Antibody Fv designs against an Actinomycetota toxin

An arginine on a loop of this Actinomycetota toxin was the site's most distinctive residue, surrounded in the starting complex by acidic, aromatic and methionine side chains from the antibody. All structures and binding changes here were computed, and none was observed in an experiment.

Target sequence: MGLAIADTALRHGVARADALHAVRNHIRTFDLDEGFMMHIGPSHDGTLLEVGVVTRQGRSIVIHAMPARDKFTERRRP

Starting Fv: VH: QVQLKESGPGLVAPSQSLSITCTVSGFSLTDDDVNWVRQPPGKGLEWLGMIYPNGGTAYNSALKSRLSISKDNSKSQVFLKMNSLHTDDTARYYCARDEMSRFEYWGQGTTLTVSS VL: DIQMTQSPASLSASVGETVTITCRASGNIELALAWYQQKQGKSPQLLVYYGDYLADGVPSRFSGSGSGTQYSLKINSLQPEDFGSYYCQHLYSFPLTFGGGTKLEIK

Structure prediction before any mutation:
Amino acid sequence: MGLAIADTALRHGVARADALHAVRNHIRTFDLDEGFMMHIGPSHDGTLLEVGVVTRQGRSIVIHAMPARDKFTERRRP
Amino acid sequence: QVQLKESGPGLVAPSQSLSITCTVSGFSLTDDDVNWVRQPPGKGLEWLGMIYPNGGTAYNSALKSRLSISKDNSKSQVFLKMNSLHTDDTARYYCARDEMSRFEYWGQGTTLTVSS
Amino acid sequence: DIQMTQSPASLSASVGETVTITCRASGNIELALAWYQQKQGKSPQLLVYYGDYLADGVPSRFSGSGSGTQYSLKINSLQPEDFGSYYCQHLYSFPLTFGGGTKLEIK
């Protein structure tokens, strides 16, 4: 089973391939509540992305992706 | 502390245009999406469209030719405009914050009546 | 466009009963589904997101379930404050379509 991406997750202009790259190569992970994970990782050009993933029954679905906001890239937690 | 409040004209004649303003506080329009939803009296919810942090938009395909959503980040305001109004456009109009595909915060809504 | 078929359109039940409301999507929405409660004269309130996660402050007697194209909201041990209208919405692709709603009335 691969990583699915909701069409609406890409509404902020992040390419499908870059969202997948950022998840695969994440440098930080936040648990935002039970079952929702935010991964911070690079796009192919090195831009940091925030990518939200929901995992259920061994399936993972990207539901959110955009350039990483400051609250996820600073030392303090958001 | 997150709040949204809609304001609009209340009563408009058919064939005229609607302009409703959503004023937000407690979050930045550069961080989160805002959606517009309407509800005719006694009927269900209908999604109208949304505006993203970067200014991009998406619209309900059935209304797309008549809708325009824009915003002013510095004033914390989102604008819904709809042309060529019919009596069927009579409804309560809501704006809602969309944080990571969660419509957790809604305005109280404002009623539009389209009548001669 | 993905359409949401919600059933039943109306439902009467007594306090203490368990009720189930269903939504069927015309295409796979991959758990991108939310449930809302709307009390008379009020704005909708989020109950469930991503198929089965409860929003903050929502009582545990509410539960979401389903996958693919078929989703349900269950209310165990119905309370007087639970009557009102319920809506599903998918957030998988544009447009972000709502179901037609279910009006829950207390007998």

HC and LC mark the antibody's heavy and light chains, each numbered sequentially; residues without either label belong to the target. That arginine was R11. The parent means the best design so far, on which each new design was built.

The first swap was HC S101N, in CDR-H3, where serine only grazed R11 and I63. For binding to the target, it was predicted to be inconsequential. Asparagine also reached T8, but its contacts remained faint, and the swap was dropped.

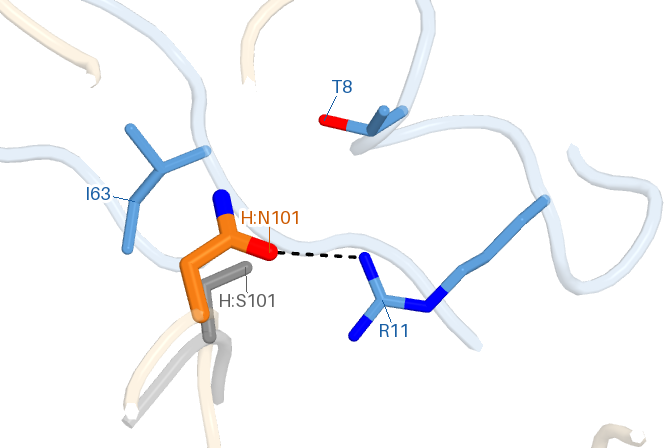
HC S101N beside T8, R11 and I63, with the old side chain gray, the new one orange and target residues blue. Only one of the repeated predictions is pictured each time, with dashes for its possible hydrogen bonds; the text goes by what most predictions agree on, which may be fewer bonds.

Next came HC A58S/LC D52S. The CDR-H2 alanine had no lasting target contact, while the CDR-L2 aspartate formed a salt bridge with R56. Relative to the parent, the pair made the modelled interaction neither stronger nor weaker. HC S58 stayed clear of the target, and LC S52 hydrogen-bonded to R56, perhaps making up for the lost bridge. Neither was kept.

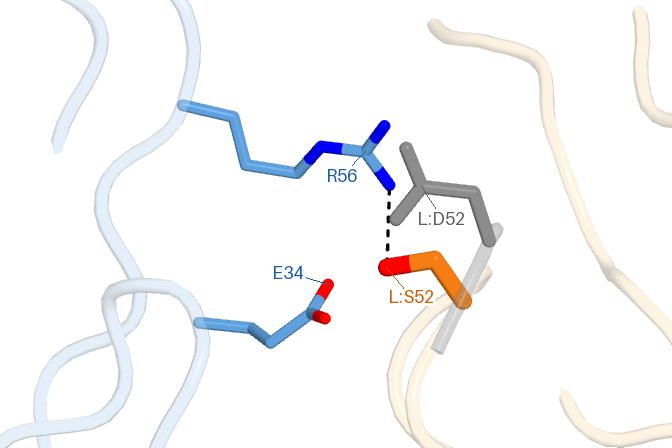
LC D52S with target E34 and R56.

HC M100S/LC F94Y changed the CDR-H3 methionine lying against L32, F36, M38 and H64, and the CDR-L3 phenylalanine against T8 and R11. The pair hurt predicted binding badly and was discarded. The model could not place the antibody reliably. Serine may have left a largely hydrophobic patch uncovered, or the tyrosine hydroxyl may have crowded the interface; this design could not separate the two.

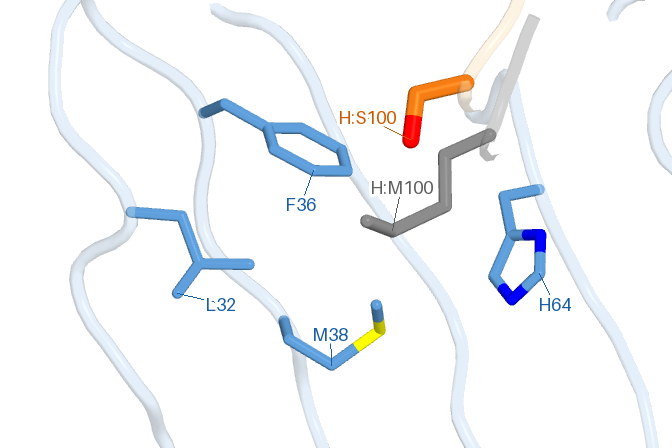
HC M100S with target L32, F36, M38 and H64.

HC P53T replaced a CDR-H2 proline resting against H12. Benchmarked against the parent, this design ranked higher for predicted binding and took its place. Threonine hydrogen-bonded to H12, suggesting that the imidazole suited a polar partner, though removing proline could also have relaxed the loop.

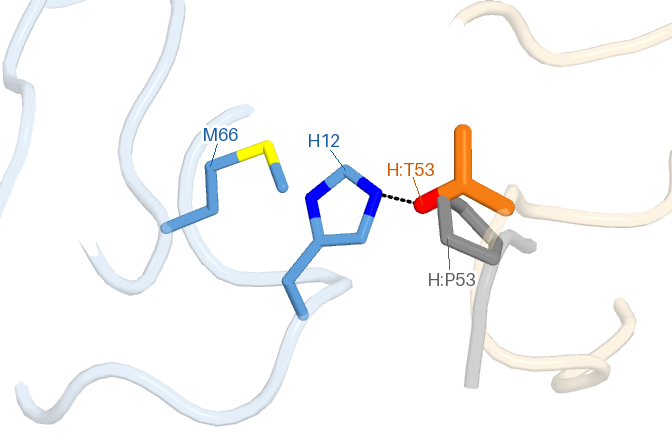
HC P53T with target H12 and M66.

HC E99D shortened a CDR-H3 glutamate that had no persistent contact with the target. Per the model, it probably boosted affinity by a large margin, and it was carried forward. Aspartate made no lasting contact either. Elsewhere, HC D33 regained a hydrogen bond to H12, HC M100 traded M38 for L32, and LC Y53 met target D33. The shorter side chain may have reseated the loop, but the contacts did not explain so large a gain.

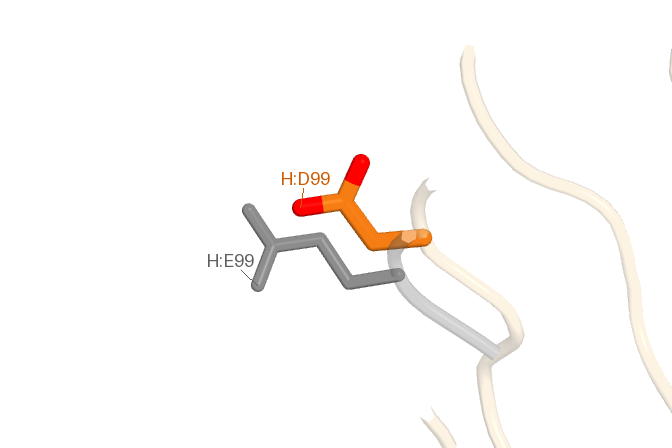
HC E99D, with no target residue near enough to draw.

LC D52S was then tried alone, removing the aspartate that lay against R56 and paired with its charge. The computed verdict on binding was neutral, and the parent stayed. Serine again hydrogen-bonded to R56, so a negative charge seemed unnecessary here.

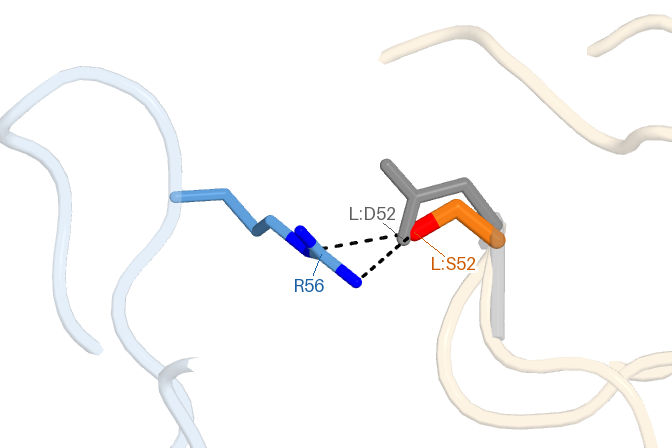
LC D52S with target R56.

HC S101N was repeated on the current parent, whose serine now hydrogen-bonded to R11. The swap had no appreciable effect on predicted binding and was left out. Asparagine bonded to T8, R11 and the backbone of I63. These extra bonds may only have repaid the cost of stripping water from the amide.

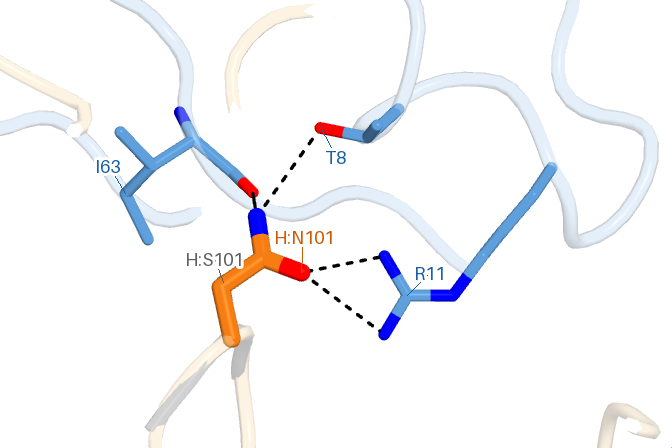
HC S101N among target T8, R11 and I63.

In HC N54G/LC Y53F, the CDR-H2 asparagine had brushed R11 and H12. The CDR-L2 tyrosine had covered target D33, E34, F36, V54 and R56, hydrogen-bonding to the backbone of E34 and F36. The modelled interaction became weaker than the parent's, and both swaps were dropped. Glycine lost touch with the target. Phenylalanine covered much the same surface, and LC Y49 reached F36, but the backbone bonds were gone. The missing hydroxyl was a plausible cause, as was a looser CDR-H2 with glycine.

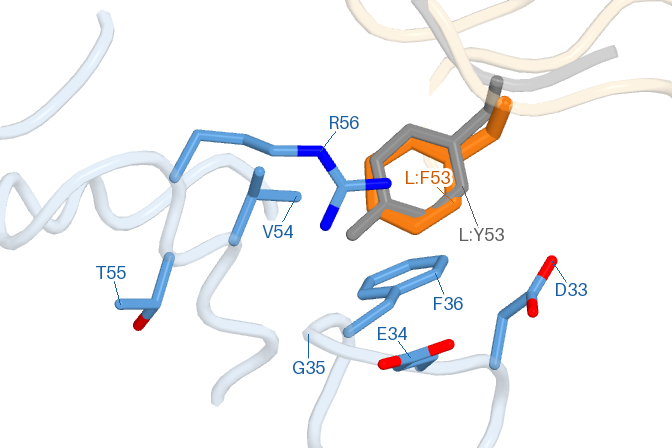
LC Y53F with target D33, E34, G35, F36, V54, T55 and R56.

LC S93H enlarged a CDR-L3 serine that sat against D7. It left predicted binding about where it was and was not adopted. Histidine kept that contact and added a hydrogen bond to D7, while HC N54 bonded to the H12 backbone. Competition from water may have limited what these bonds were worth.

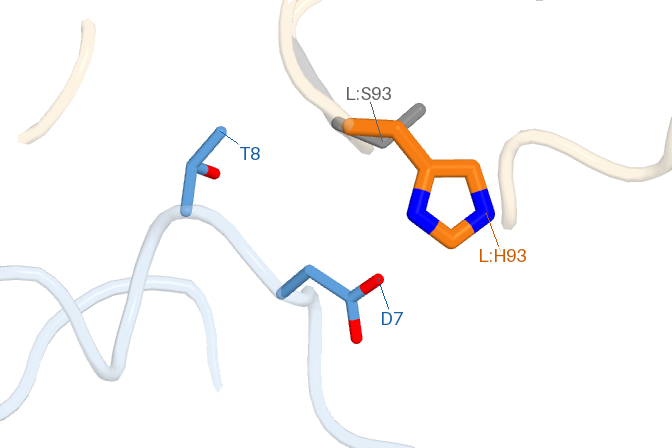
LC S93H with target D7 and T8.

LC F94N removed the aromatic ring lying across T8 and R11. This design ranked below the parent for predicted binding and was set aside. Asparagine only skimmed T8 and no longer met R11. A ring can cover both the methylene chain and the flat guanidinium of an arginine, which a small amide probably could not match.

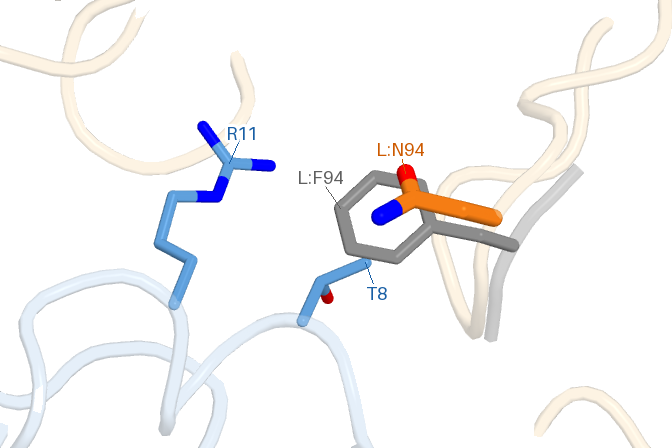
LC F94N with target T8 and R11.

HC D33Y replaced the CDR-H1 aspartate that formed a salt bridge with R11 and a hydrogen bond with H12. According to the model, it probably lowered affinity sharply, and it was rejected. No trustworthy binding geometry emerged. The likely reason was that tyrosine removed a charge partner for R11 while forcing a bulky ring into a closely fitted polar site.

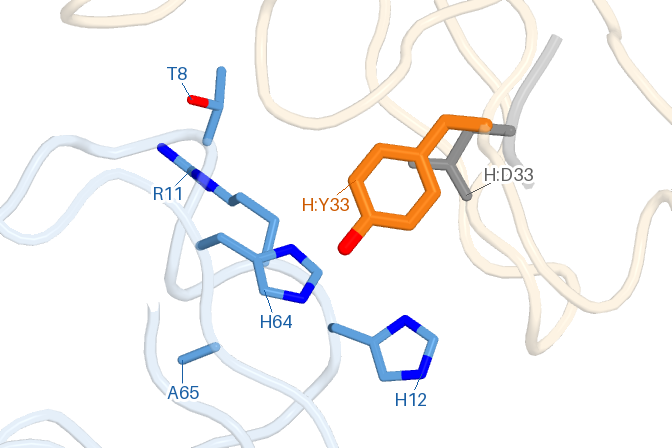
HC D33Y with target T8, R11, H12, H64 and A65.

HC M100L exchanged the methionine touching L32, F36 and H64 for a branched hydrophobe. The computed binding verdict was unfavorable, so methionine stayed. Leucine kept F36 and H64 but missed L32. HC T53 gained a bond to H12, but HC D33 lost its own, and R11 lost both its HC M50 contact and its HC D98 salt bridge. Leucine's shape may have shifted CDR-H3 enough to disturb the arginine's surroundings.

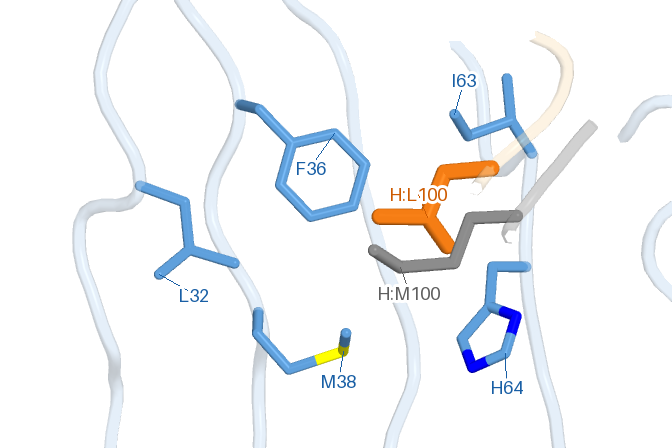
HC M100L with target L32, F36, M38, I63 and H64.

LC A32M/LC D52S combined a swap at a CDR-L1 alanine that made no regular target contact with removal of the salt bridge to R56. For predicted binding, the pair was beneficial, and it became the parent. Methionine reached A6 and I63, and serine hydrogen-bonded to R56. Since LC D52S alone had been neutral on the same parent, the gain probably came from methionine filling a hydrophobic gap.

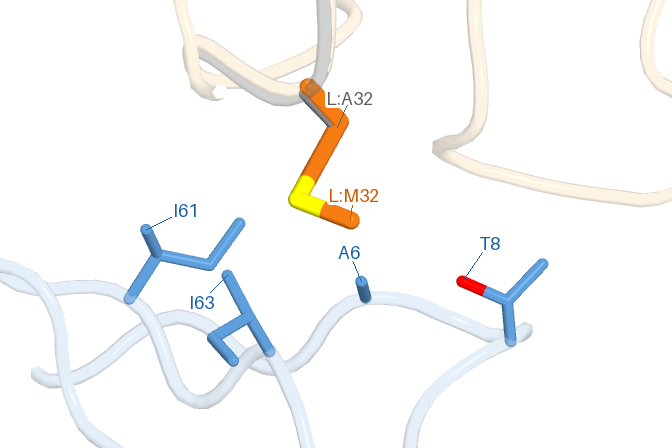
LC A32M with target A6, T8, I61 and I63.

HC S101H put a ring in place of the serine bonded to R11. It made the modelled interaction weaker and was not kept. Histidine leaned on I63 and bonded to its backbone, giving up the bond to R11. Although HC N54 gained contact with H12, the same links broke as with HC M100L: HC D33 to H12, and HC M50 and HC D98 to R11. The position apparently had room for serine or asparagine, but too little for an imidazole.

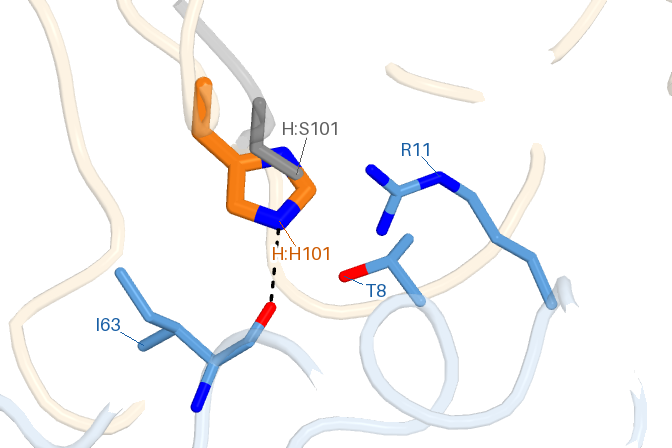
HC S101H with target T8, R11 and I63.

LC S52R/LC Y53N altered the serine bonded to R56 and the tyrosine spread over target D33, E34, F36, V54 and R56, with its bond to the E34 backbone. Predicted binding hardly changed, and the parent stood. Arginine lay against R56 despite their like charges, while asparagine touched E34 and bonded to R56. HC D32 and HC D99 gained salt bridges to R69, which may have offset the repulsion and the lost aromatic surface.

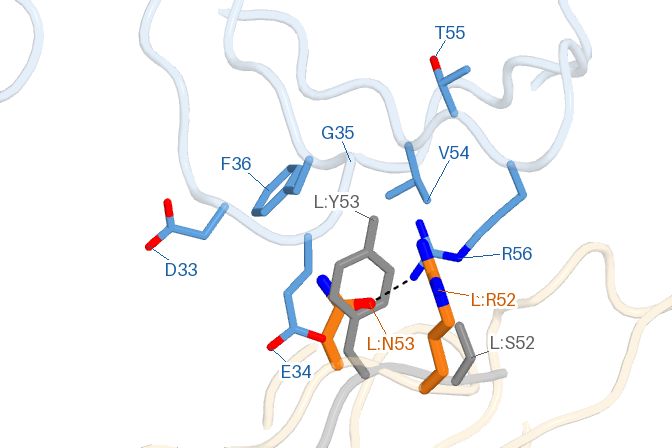
LC S52R/LC Y53N with target D33, E34, G35, F36, V54, T55 and R56.

HC D31N neutralized a CDR-H1 aspartate whose backbone hydrogen-bonded to R69. The design ranked about level with the parent for predicted binding and was not taken up. Asparagine kept the bond, as expected for a contact made through the main chain.

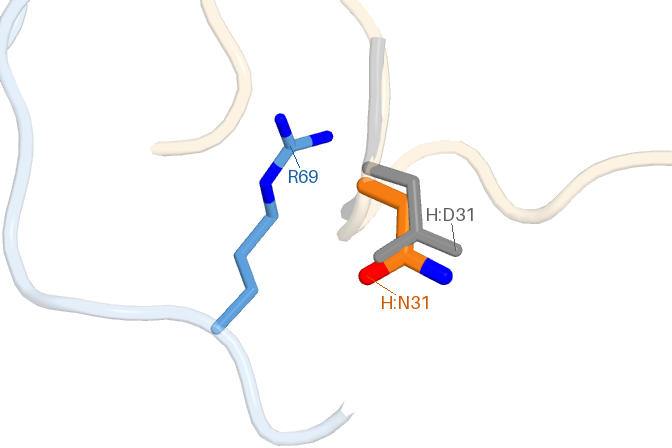
HC D31N with target R69.

The best design carried HC P53T/HC E99D/LC A32M/LC D52S. Its predicted binding was far better than the start's, and its interface was modelled with confidence.

Its sequence: VH: QVQLKESGPGLVAPSQSLSITCTVSGFSLTDDDVNWVRQPPGKGLEWLGMIYTNGGTAYNSALKSRLSISKDNSKSQVFLKMNSLHTDDTARYYCARDDMSRFEYWGQGTTLTVSS VL: DIQMTQSPASLSASVGETVTITCRASGNIELMLAWYQQKQGKSPQLLVYYGSYLADGVPSRFSGSGSGTQYSLKINSLQPEDFGSYYCQHLYSFPLTFGGGTKLEIK

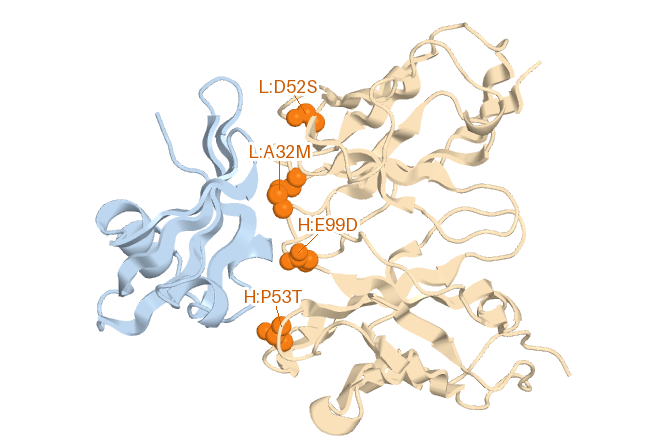
The whole final complex, with the target pale blue, the antibody pale orange and side chains that differ from the start as orange spheres.

The predictions favored keeping R11 enclosed, with aspartates at HC 33 and HC 98, a small polar residue at HC 101, and HC M50, HC Y52 and LC F94 against its side chain. Nearby they preferred threonine to proline at HC 53, although its bond to H12 did not persist, and aspartate to glutamate at HC 99, seemingly an indirect effect. The target's hydrophobic surface favored flexible methionines, at HC 100 against F36 and H64 and at LC 32 against A6 and I63. CDR-L3 held D7 and T8 through backbone bonds, and LC E30 paired with R59, though neither feature was tested directly.

The model tolerated changes at HC 31, LC 52 and LC 93, and LC Y53 was never tested alone. Extra hydrogen bonds did not reliably improve predicted binding. The swaps it argued against were bulky rings at HC 33 or HC 101, leucine at HC 100 and a small polar residue at LC 94, along with the pairs HC M100S/LC F94Y and HC N54G/LC Y53F.